The surface this nanobody covers on bacterial methylglyoxal synthase is largely helical, with small aliphatic side chains and phenylalanines lying among charged residues. Every structure and outcome here is computed rather than measured, with binding predicted from a model's assessment of the interface.

Target sequence: MRAPGGIQRPRARFDSGVRTVQTRQRLAIIAHDGKKADLVAFATFNRSRLSEYELVATGATGDLLRDKVGLDVESVTPGPHGGDVQIASRVVEGEVDAVIFLVDPLDKHPHDPDIQTLLRICNVRNVPLATNIATADVLISSPLLEGLRVAS

Starting nanobody: QVQLQESGGGSVQAGGSLTLSCAASGYTEDYPVMGWFRQAPGKENEGVAAITIGSGTITYADSVKGRFTISRDNAKDTVYLRMNSLKPEDTAIYYCASLMLRGGRRDDIDYWGQGTQVTVSS

Predicted complex (target, then binder):
Amino acid sequence: MRAPGGIQRPRARFDSGVRTVQTRQRLAIIAHDGKKADLVAFATFNRSRLSEYELVATGATGDLLRDKVGLDVESVTPGPHGGDVQIASRVVEGEVDAVIFLVDPLDKHPHDPDIQTLLRICNVRNVPLATNIATADVLISSPLLEGLRVAS
Amino acid sequence: QVQLQESGGGSVQAGGSLTLSCAASGYTEDYPVMGWFRQAPGKENEGVAAITIGSGTITYADSVKGRFTISRDNAKDTVYLRMNSLKPEDTAIYYCASLMLRGGRRDDIDYWGQGTQVTVSS
Repeated sequence: MRAPGGIQRPRARFDSGVRTVQTRQRLAIIAHDGKKADLVAFATFNRSRLSEYELVATGATGDLLRDKVGLDVESVTPGPHGGDVQIASRVVEGEVDAVIFLVDPLDKHPHDPDIQTLLRICNVRNVPLATNIATADVLISSPLLEGLRVAS
Repeated sequence: QVQLQESGGGSVQAGGSLTLSCAASGYTEDYPVMGWFRQAPGKENEGVAAITIGSGTITYADSVKGRFTISRDNAKDTVYLRMNSLKPEDTAIYYCASLMLRGGRRDDIDYWGQGTQVTVSS
């Protein structure tokens, strides 16, 4: 629930140093350069629904979502320095509930170990993965995503 | 420099149809987003529909899905919004917009048309 006059962020109090407060499902977002326009359009027109998630993205993708869409997004390390690897690590650790990774299949070279690694990890961990806009739209509209949240 | 000119607005009864068009001229970057936004009295500007020029991918706001159709004429740099089953809550000024992306930084420039009024009476 949003408090009057602003967005209330959870605060944790600690007996042993850490206390986890469960809030929103965690959605990771990655887009190849050739799909960043598609992502911005998608996010703009789904801003209200996306704002209900805790969002994490690769650096350039996160910048676009903040600057062009106005979403609150945590950015990980940018591409060449392993942003895709950082997202994969979070999936392995159970810190991500779903992934949108918009893949550009055209005459660019979108292949890299991080793409294949993320696909494998999402399959192993049974984490929903959308690789195109149509699937991403289904994913964020589904009541099942709300039921997939991992309680801590 | 991109110039956007809207047309097709007007008044219509609830349940009616209108088609807006947006003619674009000037500079376009690879994979720009072209779209329609609207602002109703007393409300914030909201996205209605968009099309990505390169991929042709289309996105709609939930409130217009199934009723509105965006399309593009490949030959004329013109984007259309066909609005069916219009409701009084669709009453707004509709703006054509072009979003230019350069890695999400300040050198991206958004272009907006002058707006066209759509009024839906019950």

Numbering runs sequentially along each chain, without an antibody scheme, and all edits are in the binder. At the start, CDR1 rests on target A37 and A41, CDR2 hydrogen-bonds to target D38, and CDR3 reaches target V40 and K68. The framework covers target T44 and F45 and forms salt bridges with target R49 and D137.

The first variant is L101->R + G104->K in CDR3, where L101 rests on target A37, V40 and K68, and G104 grazes target D63, L64 and D67. The pair is predicted to diminish binding. No reliable pose emerges, so we can only infer that added positive charge may sit badly near target V40 and K68.

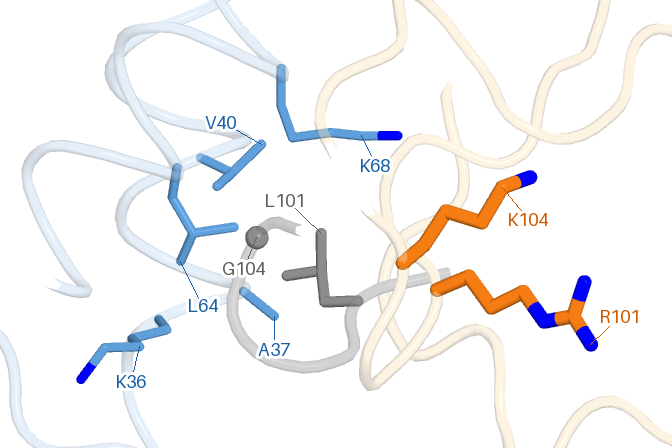
L101->R + G104->K is laid onto the earlier pose near target A37, V40 and K68, with old side chains gray, new ones orange and target residues blue. Dashes in these pictures mark polar contacts in a single prediction; the text follows the consensus of the predictions, so the two can differ.

Also in CDR3, L99->Y + G103->Q changes a leucine that brushes target V40 and K68 and a glycine with no lasting contact. Predicted binding diminishes, again without a dependable pose. The larger side chains may not fit, but there are no contacts to confirm that.

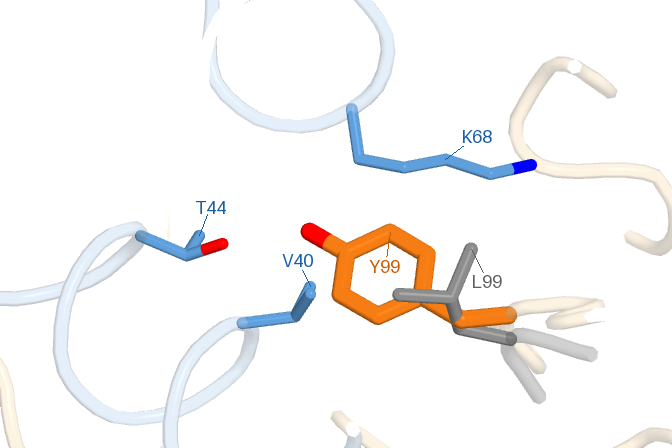
L99->Y is shown with target V40, T44 and K68.

In V33->I + D108->S, the CDR1 valine lies against target A37 and A41, while the CDR3 aspartate just reaches target K68. Together the edits are predicted to boost binding, and this variant becomes the incumbent, the design on which edits are now made. I33 adds target V40 and binder P32 settles onto target A37, while S108 makes no stable contact and binder L101 leaves target K68. The extra methyl group plausibly fills hydrophobic space, though this pair cannot separate the two edits.

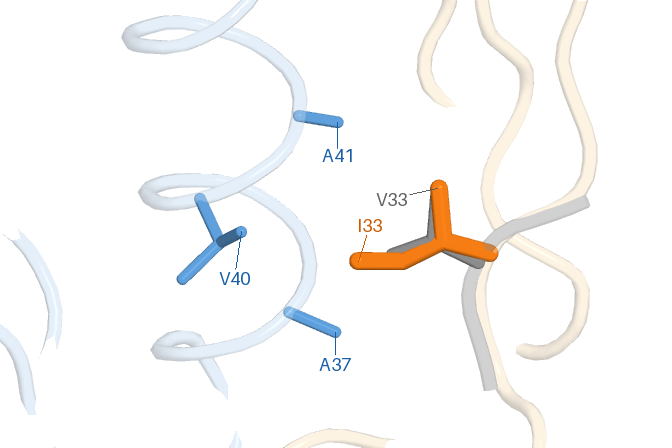
V33->I appears beside target A37, V40 and A41.

In CDR2, A50->V + T52->V alters an alanine on target F45 and a threonine that touches target A37 and hydrogen-bonds to target D38. Predicted binding is essentially unchanged, so the incumbent stays. Both valines keep the packing, but the hydrogen bond goes and the pose moves. Binder A61 replaces binder F37 on target F45, and binder T57 loses packing against target D38 and I133, so gains and losses may cancel.

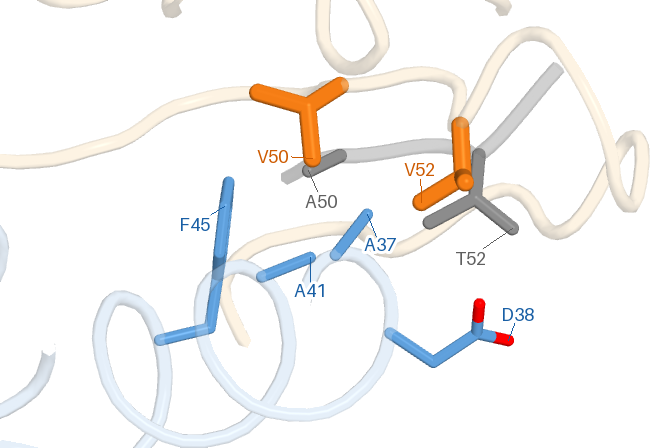
A50->V + T52->V is drawn with target A37, D38, A41 and F45.

T57->G + G103->R replaces a CDR2 threonine that hydrogen-bonds to target D38 and leans on target I133, along with a glycine now skimming target D67. This is predicted to diminish binding. In a shifted pose, R103 reaches target H109, but G57 holds nothing and binder T52 leaves target A37. Losing the side chain at 57 is a plausible cost, although the arginine may contribute.

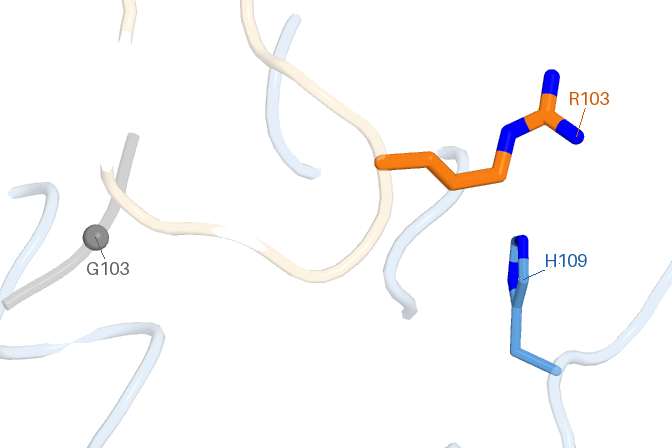
G103->R is shown with target H109, the old binder laid onto the new pose.

S55->A edits another CDR2 residue hydrogen-bonded to target D38. The modelled effect is diminished binding. Alanine only brushes target K35 and D38, and since just a hydroxyl has been removed, its bond to the carboxylate probably matters.

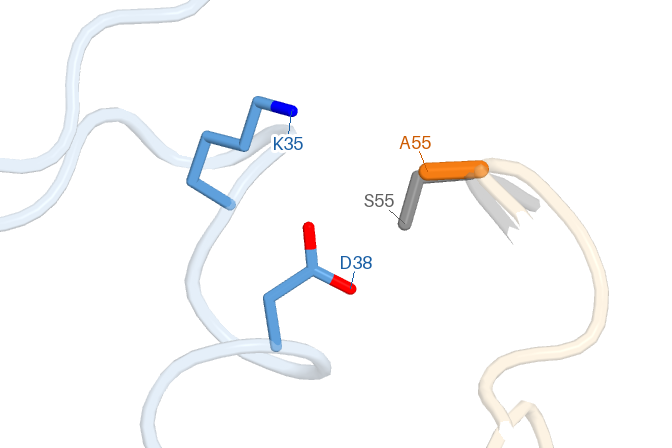
S55->A is shown near target K35 and D38, the old binder laid onto the new pose.

T57->Y returns to the threonine that contacts target D38 and I133. Tyrosine is predicted to boost binding and joins the incumbent. It spreads across target D38, A41, F42 and I133. That broad packing apparently outweighs the loss of both the threonine's hydrogen bond and the salt bridge from binder K65 to target D137.

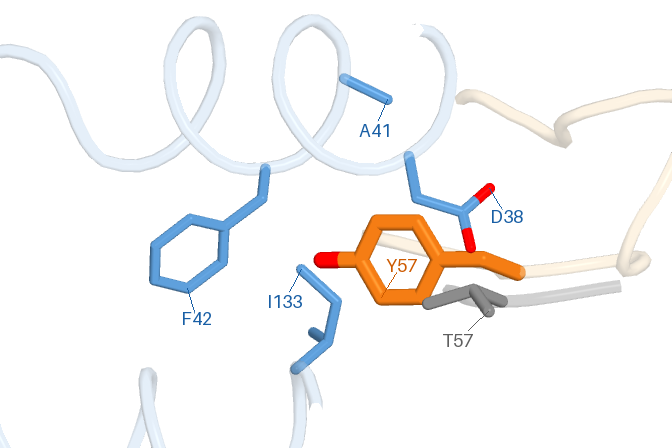
T57->Y is drawn among target D38, A41, F42 and I133.

Y57->H + R102->K exchanges that tyrosine together with a CDR3 arginine lightly touching target L64 and K68. Predicted binding diminishes sharply. H57 retains only target D38, K102 has no persistent partner, and binder T59 leaves target A41, although binder K65 regains its salt bridge. The smaller, more polar ring probably cannot cover the hydrophobic patch, but its effect is not isolated.

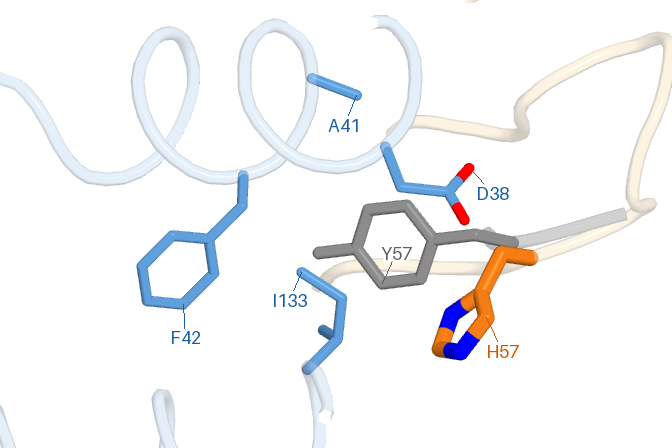
Y57->H appears with target D38, A41, F42 and I133.

Y31->I + T52->V combines a CDR1 tyrosine lacking any stable contact with the threonine on target A37 and D38. The prediction is a boost in binding, and both edits are carried forward. I31 also makes no lasting contact, V52 keeps the packing without the hydrogen bond, and binder P32 loosens from target A37. These contacts don't explain the gain. T52->V brought no net benefit alongside A50->V, so its partner edit or the presence of Y57 may matter.

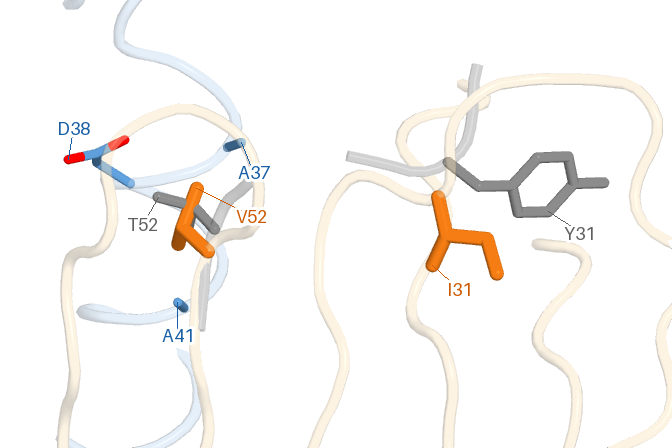
Y31->I + T52->V is shown with target A37, D38 and A41.

P32->A changes the CDR1 proline that now only grazes target A37. Binding is predicted to stay about level, and the proline is kept. Alanine grazes the same residue. Elsewhere, binder L99 gains packing on target V40 and K68 while binder D62, M100 and L101 lose contacts, perhaps an even trade.

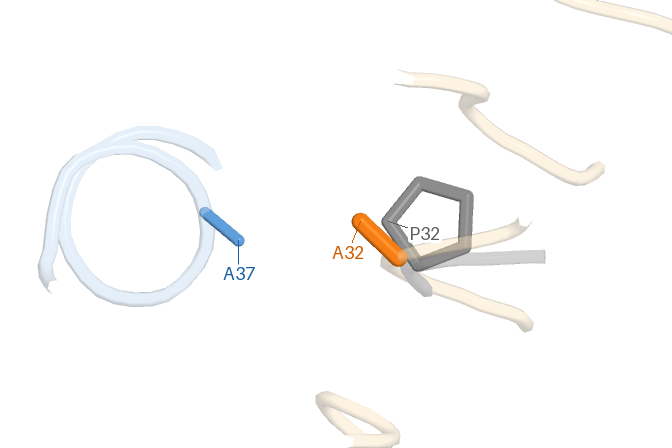
P32->A is drawn next to target A37.

T59->R replaces a CDR2 threonine seated on target A41 and F45. The edit is predicted to diminish binding, even though arginine keeps target F45, hydrogen-bonds to target N46 and forms a salt bridge with target D137. The pose shifts: binder Y57 leaves target D38, binder D62 loses target R49, and binder M100 loses its backbone hydrogen bond to target K68. The long side chain seems to win its partners at its neighbours' expense.

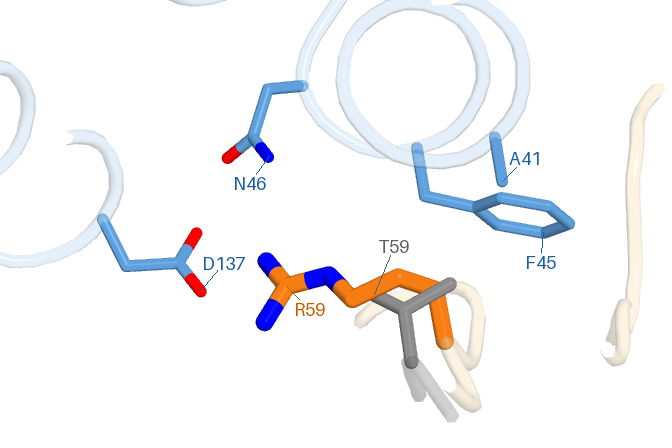
T59->R appears with target A41, F45, N46 and D137.

S108->T adds a methyl group to a serine that, in this incumbent, lies against target K68. Predicted binding hardly moves, and serine stays. A backbone hydrogen bond forms with target K68 while the one between binder R105 and target D67 disappears, which may balance out.

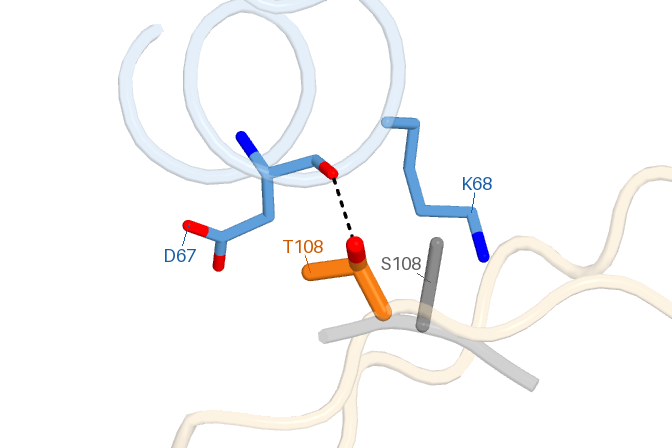
S108->T is shown beside target D67 and K68.

R105->H alters the CDR3 arginine that makes that backbone bond to target D67. Binding is expected to be much the same, so the incumbent stands. Histidine has no regular contact, suggesting that the bond contributes little.

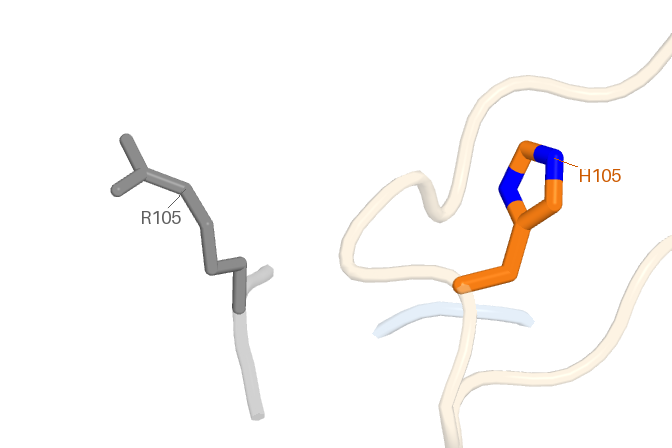
R105->H is shown with the old binder laid onto the new pose and no target residue near enough to draw.

T59->F + D110->Y replaces the threonine on target A41 and F45 and a CDR3 aspartate salt-bridged to target K68. The combination is predicted to diminish binding. F59 covers target A41, F42, F45 and I133, but the pose moves and binder Y57 comes off target D38, A41 and F42. Y110 trades the salt bridge for a hydrogen bond to the backbone of target K68. The rings at 57 and 59 may compete for one patch, and the lost charge pair could add to the cost.

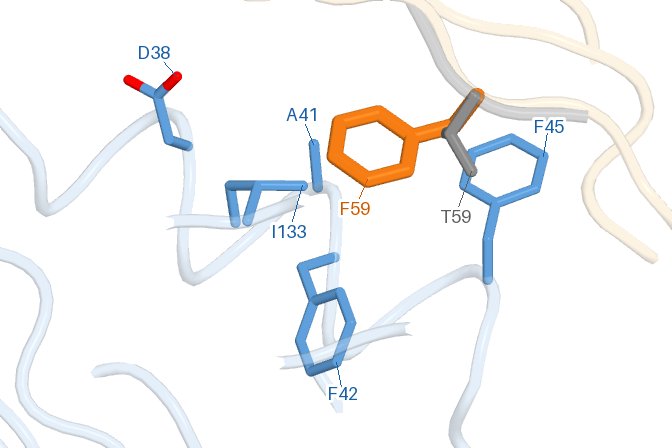
T59->F is drawn with target D38, A41, F42, F45 and I133.

L101->V shortens the leucine resting on target A37 and V40. It is predicted neither to boost nor to diminish binding appreciably, and is not adopted. Valine keeps both contacts and adds target K36 and L64, while binder T59 loses target A41 and binder R105 loses target D67. Either aliphatic side chain seems to suit this spot.

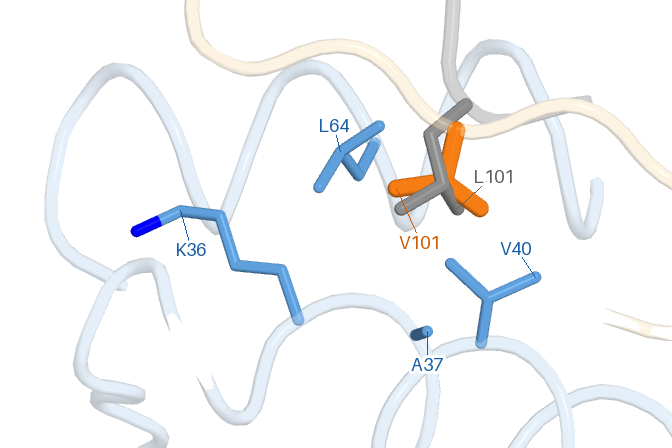
L101->V appears beside target K36, A37, V40 and L64.

S108->D restores the starting aspartate in place of the serine lying against target K68. Predicted binding is about the same, and serine remains. Aspartate finds no lasting partner, and binder R105 again loses its bond to target D67. This tolerance suggests that V33->I supplied the earlier gain, although the surrounding design has since changed.

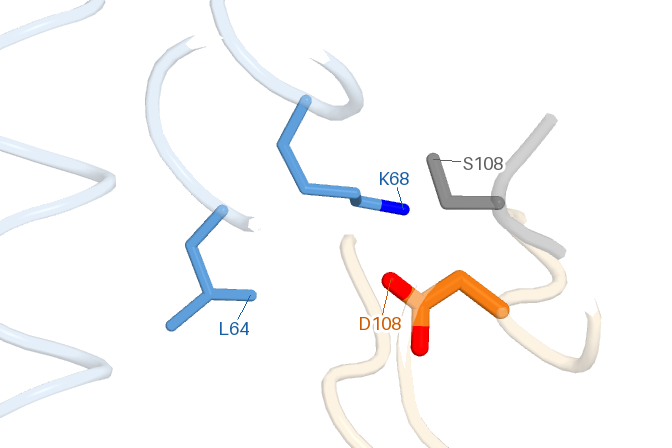
S108->D is shown near target L64 and K68, the old binder laid onto the new pose.

The best design overall is the incumbent carrying Y31->I + V33->I + T52->V + T57->Y + D108->S. Together these edits are predicted to boost binding greatly over the start, and the interface is modelled with confidence.

Final nanobody: QVQLQESGGGSVQAGGSLTLSCAASGYTEDIPIMGWFRQAPGKENEGVAAIVIGSGYITYADSVKGRFTISRDNAKDTVYLRMNSLKPEDTAIYYCASLMLRGGRRDSIDYWGQGTQVTVSS

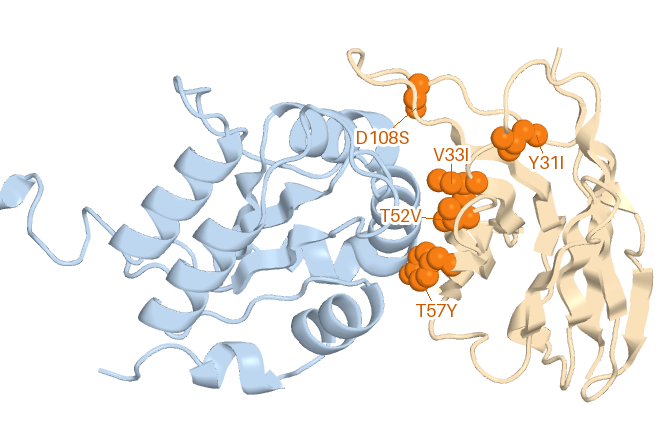
The whole final complex is shown with the target pale blue, the binder pale orange and the side chains that differ from the start as orange spheres.

The predictions favor a binder that covers the target's hydrophobic patches while keeping a few polar anchors. On the binder, that means a tyrosine at 57 across target A41, F42 and I133, and isoleucine at 33 with leucine or valine at 101 against target A37 and V40. Position 55 wants a hydroxyl for target D38, whereas 52 can manage with packing alone, and 59 does best with a compact threonine on target A41 and F45. Binder D62 and D110 keep salt bridges to target R49 and K68, though neither is tested alone, while 32, 105 and 108 tolerate the substitutions tried. The predictions argue against bulky residues at 59, which appear to displace Y57, and against removing the hydroxyl at 55. With less certainty, because the edits come in pairs, they also discourage glycine or histidine at 57 and added bulk or positive charge in the CDR3 stretch from 99 to 104.